Side chains at the interface of a minibinder and a DUF721 protein

The target was a bacterial protein containing a DUF721 domain. Its binding site ran from a helical surface, rich in leucines and edged with polar residues, onto neighboring strands that carried both charges.

Target sequence: MNHHRRLPSTVTLHQAAGDSPSLARLTQRVRESSERLKAIEALIPSGLRPAVKAGPIDGETWCLLVSSNAASAKIRQLIPLMQASLLRQGWKVASIRLKILIAKRQ

Starting minibinder, 64 residues long: NEWEAKEDLWEILLKGLDTIAKLLRALAAAGGKSKRLKRFIRRTKRFIEKTVHRYEEAVAKHKQ

Modelled complex:
Amino acid sequence: MNHHRRLPSTVTLHQAAGDSPSLARLTQRVRESSERLKAIEALIPSGLRPAVKAGPIDGETWCLLVSSNAASAKIRQLIPLMQASLLRQGWKVASIRLKILIAKRQ
Amino acid sequence: NEWEAKEDLWEILLKGLDTIAKLLRALAAAGGKSKRLKRFIRRTKRFIEKTVHRYEEAVAKHKQ
């Protein structure tokens, strides 16, 4: 079961968005959010990184999706460091919002 | 609240993009000639476009 043989990558999404301005804007927002997470990934302890996903961008507010309450509490303590790092790197992130994704039970 | 709506729309949009990617792979496996797959891709793209519009409206209203 190797669906990522062709990687549902930005290349595939770019091809799908070729004649759709709305799809292109969405793809760019997804890419930008992922780049922000990459930019501060080193600040997140390696054991915690799988619990964090890039979320929506709304102006200068950036949402991070976190997979558990325990991870959220730890990520919340890192937010000032993450914001400072993003600002130093040129990203305009005035606020980081956390949303907890409820994982499937079982 | 408006943040929950944007987060919900974000998840829908990500699932839509994944669906498009799967349909494109299926079309490639069919040699690029399946009218049924092309129709599904077009319909899915339209759904995503409408949902992006809803997402962008939600973001714009939140700003002002």
């Amino acid at each position: 079961m190797n669906h990522h043989r062709r990687l549902p990558s930005t290349v595939t999404l770019h091809q799908a968005a070729g004649d759709s301005p709305s799809l292109a804007r969405l793809t760019q927002r997804v890419r930008e959010s992922s780049e922000r997470l990459k930019a501060i990934e080193a600040l997140i302890p390696s054991g915690l990184r799988p619990a964090v996903k890039a979320g929506p961008i709304d102006g200068e507010t950036w949402c991070l999706l976190v997979s558990s309450n325990a991870a959220s509490a730890k990520i919340r303590q890192l937010i000032p460091l993450m914001q400072a790092s993003l600002l130093r790197q040129g990203w305009k992130v005035a606020s980081i919002r956390l949303k907890i994704l409820i994982a499937k039970r079982q | 609240n408006e943040w929950e709506a944007k987060e919900d729309l974000w998840e829908i949009l990500l699932k839509g993009l994944d669906t498009i990617a799967k349909l494109l792979r299926a079309l490639a496996a069919a040699g690029g000639k399946s009218k049924r797959l092309k129709r599904f891709i077009r319909r899915t793209k339209r759904f995503i476009e409408k949902t992006v519009h809803r997402y962008e409206e939600a973001v714009a209203k939140h700003k002002q």

All structures and binding outcomes here were computed predictions, and none was measured in an experiment.

The binder used two helices. The first laid W10, L13, L14 and L17 on the surface around target L26 and V30, while the second reached target residues including S20, L23 and R25. Each mutant was compared with the parent, meaning the best design up to that point.

The first mutant changed E to Q at position 56, where the glutamate formed a salt bridge with target R25. By the model, it was less likely to bind, and the parent stayed. The mutant could not be placed reliably on the target. Glutamine has nearly the shape of glutamate but is neutral, so the charge probably mattered.

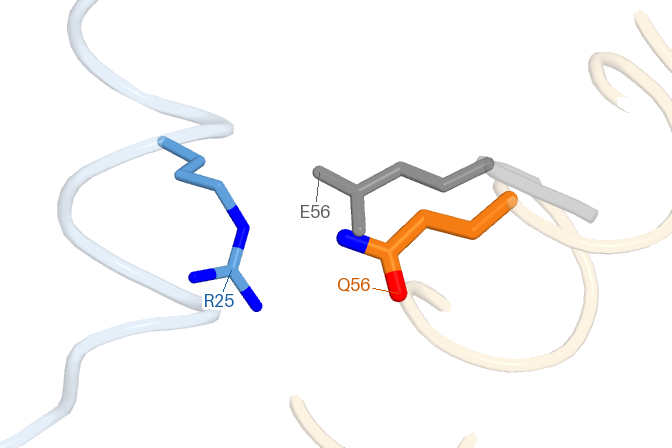
E to Q at position 56 beside target R25, with the old side chain in gray, the new in orange and the target in blue. These views use one predicted model apiece and draw its polar contacts as dashes; a bond that most other predictions lack is treated as absent in the text.

Next came A to L at position 28, where the alanine had no consistent contact with the target. This was predicted to be tolerated, with no gain, and was not kept. Leucine found no lasting partner either, suggesting that the extra hydrophobic surface had nothing to cover.

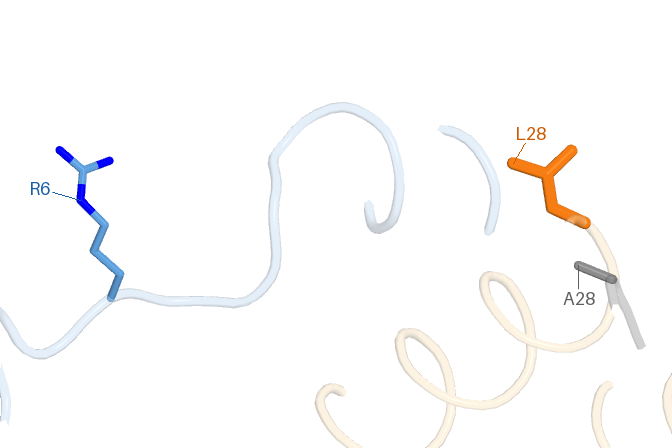
A to L at position 28, shown with target R6.

On the second helix, E to N at position 49 replaced a glutamate that hydrogen bonded to target S20 and rested against S22. The mutation was expected to reduce affinity and was dropped. No dependable bound arrangement emerged, but the shorter, neutral asparagine may have been a poorer partner for those serines.

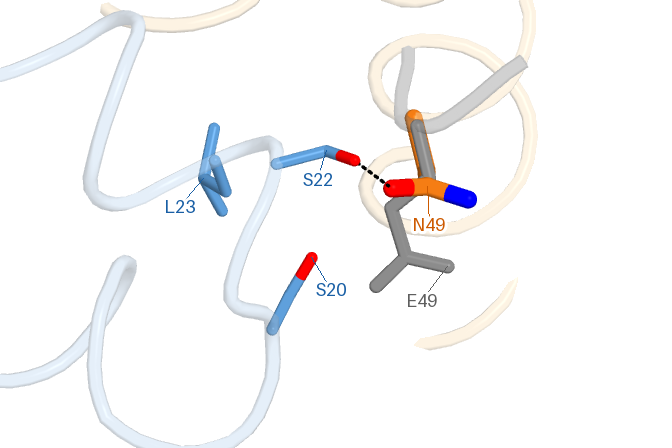
E to N at position 49, with target S20, S22 and L23.

A charge reversal followed, E to K at position 11, where the glutamate only grazed target L101. The mutant performed about the same in silico, leaving the parent in place. Lysine did settle against L101, but exchanging one charged residue for another beside a leucine apparently offered little.

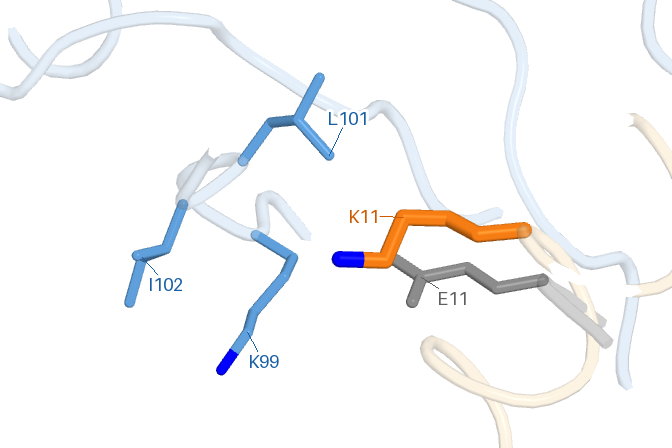
E to K at position 11, with target K99, L101 and I102.

Near the binder's C terminus, K to H at position 63 replaced a lysine that just brushed target D58 and G59. This mutant was far more likely to bind, by the model, and became the parent. Histidine lay against D58 and hydrogen bonded to it. A compact ring may have held that contact more readily than a long, flexible lysine, despite lysine's complementary charge.

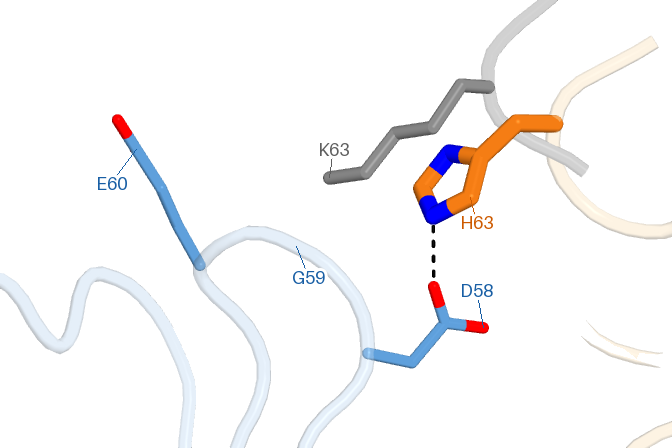
K to H at position 63, with target D58, G59 and E60.

At the other end of the chain, W to S at position 3 removed a large ring that touched target P56, D58, T61, C63 and R97. Predicted binding hardly changed, and tryptophan was retained. Serine made no persistent contact, so the ring's broad footprint seemed to contribute little on balance.

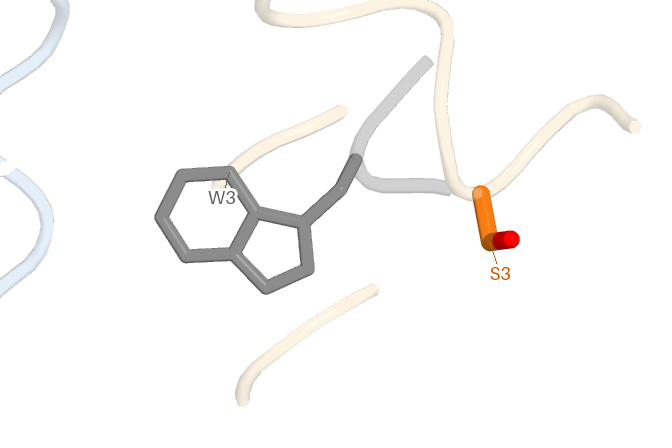
W to S at position 3, with the parent laid onto the mutant's pose and no target residue near enough to draw.

Then came E to Q at position 7. This glutamate packed against target P56, C63 and K99 and formed salt bridges with R97 and K99. The mutation was predicted to destabilize the complex and was set aside. Glutamine still touched C63 and K99, but the salt bridges were gone, and both it and binder W3 lacked contact with P56. The two basic target residues probably favored an acid here.

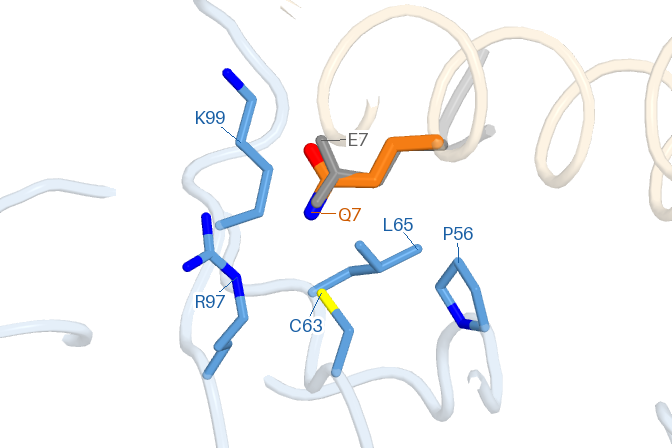
E to Q at position 7, with target P56, C63, L65, R97 and K99.

A double mutant combined K to Y at position 6 with E to Y at position 7. The lysine had paired with target D58, and the glutamate with R97 and K99. It underperformed in silico, and neither mutation was kept. Binder Y6 touched target P56 and D58 and hydrogen bonded to the I57 backbone, while Y7 lay against P56, C63, L65 and K99. Binder W3 and W10 lost some packing. The rings apparently did not repay the lost salt bridges and packing, though their separate effects were unresolved.

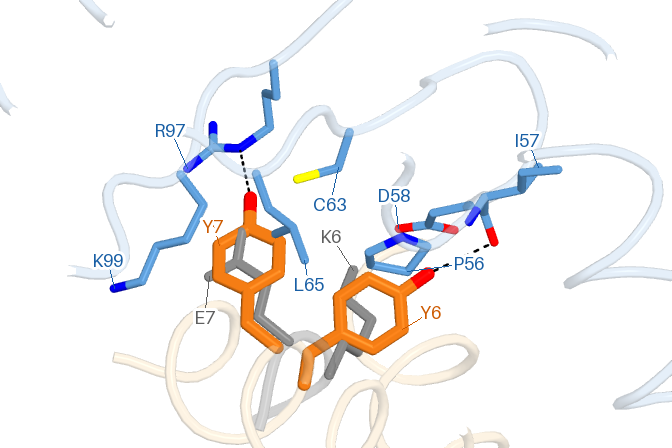
K to Y at position 6 and E to Y at position 7, with target residues including P56, I57, D58, R97 and K99.

In the middle of the first helix, L to Y at position 17 altered a leucine nestled against target L13, L23 and L26. It was predicted to be severely damaging, so leucine stayed. Tyrosine kept target L13 and hydrogen bonded to T27, but left the other two leucines. Binder L24 also lost target T12, and binder Y55 lost P56. The larger, more polar ring probably fitted this aliphatic patch badly.

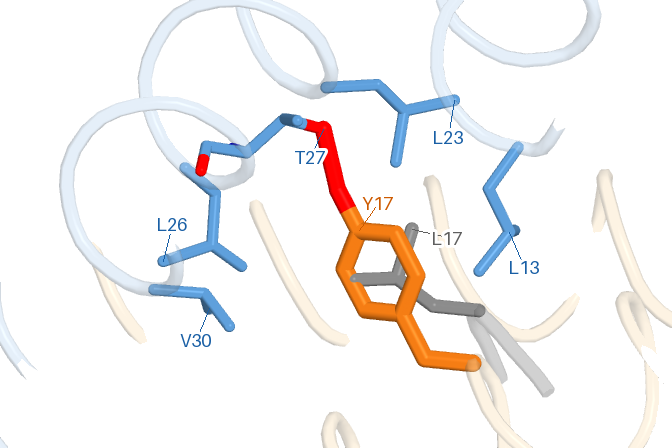
L to Y at position 17, with target L13, L23, L26, T27 and V30.

Another pair joined E to F at position 2 with I to L at position 20. The glutamate had no regular target partner, and the isoleucine only skimmed target A16 and L23. Together they were expected to enhance affinity greatly, and both entered the parent. Binder L20 now packed against L23, F2 still had no steady contact, and binder E56 gained a salt bridge with target R29. Leucine's different branching may have improved the fit, but neither mutation was tested alone.

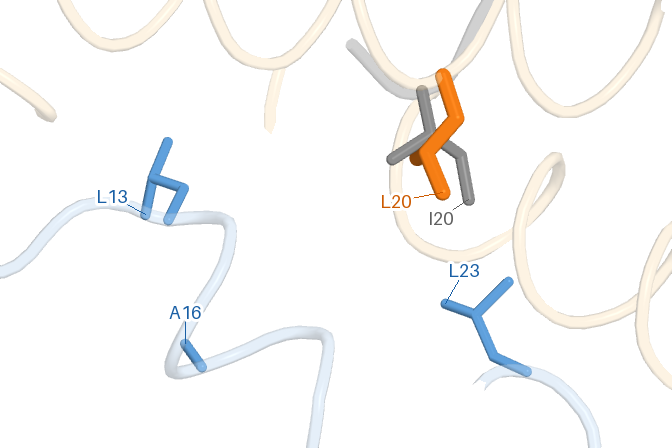
I to L at position 20, with target L13, A16 and L23.

The next mutation was E to V at position 11, where the glutamate by now rested on target L101. It was predicted to stabilize the complex and was carried forward. Valine touched target L65, K99 and L101. Target K99 traded its salt bridges with binder E4 and E7 for one with D8, and binder W3 lost target P56. Since lysine had made no difference in an earlier parent, the likely benefit was a compact nonpolar group between two leucines, more than the removal of an acid.

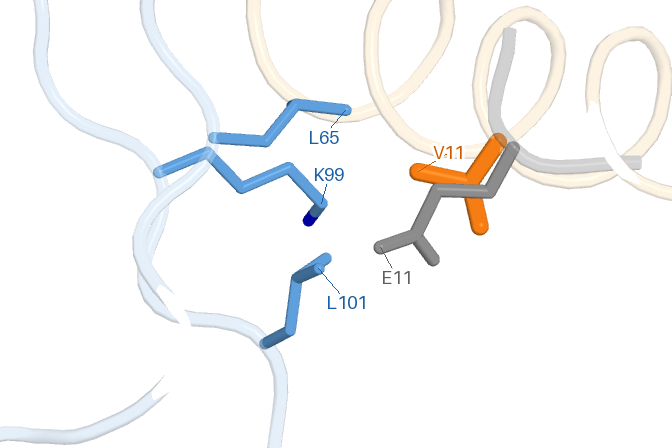
E to V at position 11, with target L65, K99 and L101.

W to E at position 3 was then paired with L to V at position 24. The tryptophan lay on target D58, T61 and R97, and the leucine on target T12 and L13. By the model this mutant was less likely to bind, and the parent stood. Binder E3 formed a salt bridge with R97 but sat near the like charge of D58, while V24 touched target V11 and T12. Binder K45 gained target A16, and binder E56 lost its bridge to R29. Because tryptophan had been dispensable earlier, repulsion or the lost contact with target L13 seemed likelier causes than the missing ring.

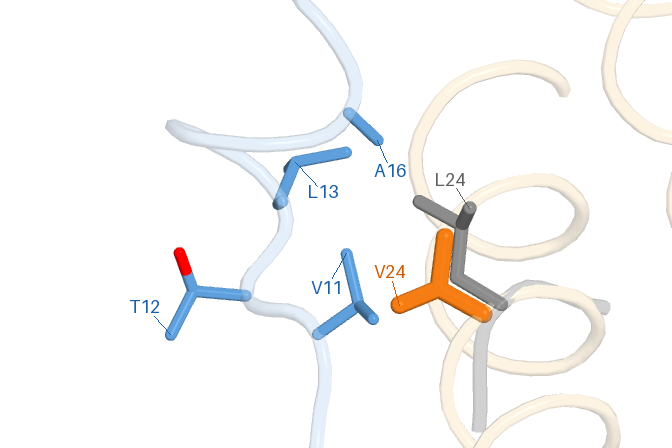
L to V at position 24, with target V11, T12, L13 and A16.

Another mutant carried D to S at position 8 and L to Y at position 13. The aspartate had bridged to target K99, and the leucine had touched L26. It underperformed by a wide margin in silico and was discarded. Serine made no lasting contact, while tyrosine touched target L26 and V30 and hydrogen bonded to T27. The binder shifted, so that its E4 and W10 gained contacts while its V11, L17 and K45 lost some. As at position 17, a tyrosine reaching T27 may have disturbed the packing, although the lost aspartate could also have contributed.

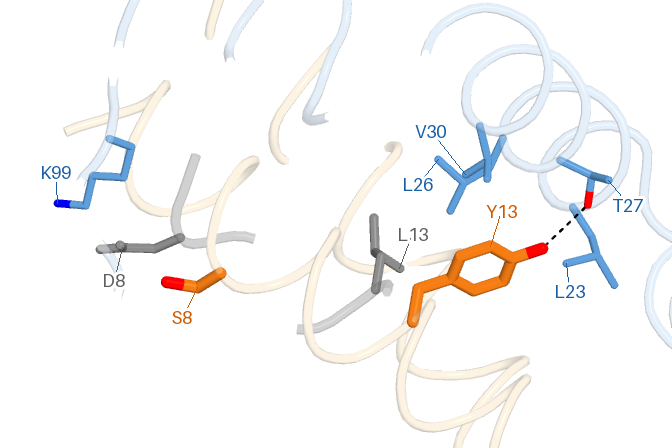
D to S at position 8 and L to Y at position 13, with target L23, L26, T27, V30 and K99.

E to D at position 7 came together with L to K at position 13. The glutamate had bridged to target R97 and touched P56, C63 and K99, while the leucine sat on L26. The pair was predicted to destabilize the complex greatly and was not adopted. The binder's placement was too uncertain to read contacts from. A shortened acid might have missed R97, and a charge against L26 might have been costly to bury.

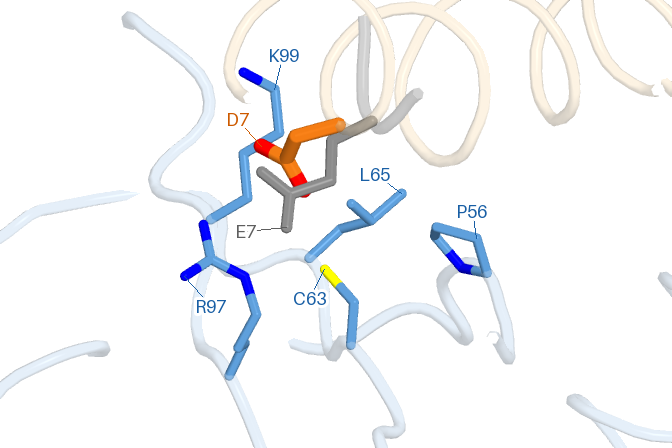
E to D at position 7, laid onto the parent's pose, with target P56, C63, L65, R97 and K99.

Back on the second helix, K to R at position 45 accompanied H to S at position 63. The lysine had leaned on target L23, and the histidine had hydrogen bonded to D58. The combination was expected to reduce affinity, and both were left behind. Arginine hydrogen bonded to the backbone of target A16, but serine held no partner. Binder W10 and I48 gained packing, while E56 lost its bridge to target R29. Losing the hold on D58 was a plausible cause, though not an isolated one.

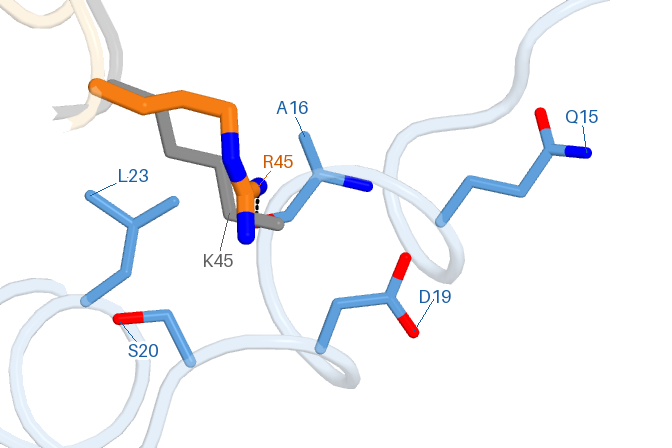
K to R at position 45, with target Q15, A16, D19, S20 and L23.

H to Y at position 63 exchanged the ring that touched and hydrogen bonded to target D58 for a larger one. This was predicted to be damaging, and histidine remained. Tyrosine made the same kinds of contact, so those alone did not explain the result. Binder K6, however, lost its salt bridge with D58, hinting that tyrosine interfered with their shared partner.

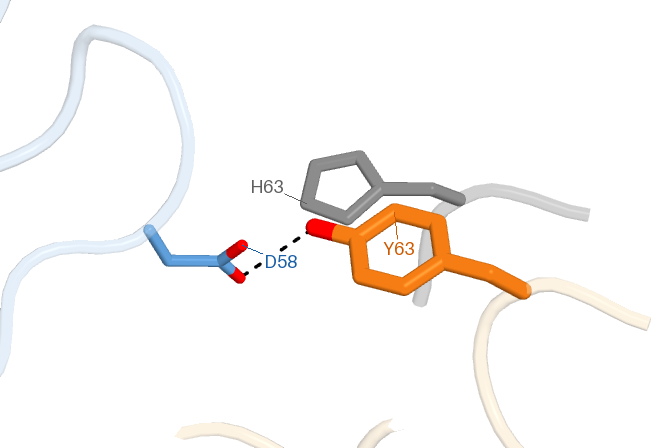
H to Y at position 63, with target D58.

The best design overall carried E to F at position 2, E to V at position 11, I to L at position 20 and K to H at position 63. It far outperformed the start in silico, and its interface was predicted with confidence.

Final sequence: NFWEAKEDLWVILLKGLDTLAKLLRALAAAGGKSKRLKRFIRRTKRFIEKTVHRYEEAVAKHHQ

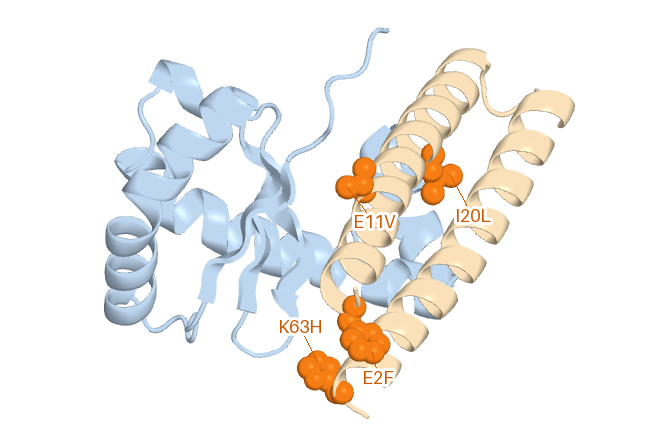
The whole final complex, with the target in pale blue, the binder in pale orange and the side chains that differ from the start as orange spheres.

So what did this target want from a binder? At the center, the predictions favored aliphatic side chains: leucine at binder position 17 against target L26, and valine at 11 between target L65 and L101. Leucines at binder positions 13, 20 and 24 were also favored, though only on evidence from double mutants. Binder W10 made broad contact but was never varied.

Around that core, the predictions favored glutamates at binder positions 7, 49 and 56, facing target R97, S20 and R25 respectively, and histidine at 63, sharing target D58 with binder K6. Positions 3 and 28 accepted the single mutations tried. The changes to avoid, by the model, were neutralizing those glutamates, enlarging the ring at 63, and putting tyrosine, or probably a charge, against the target's leucine patch, even where a new hydrogen bond was on offer.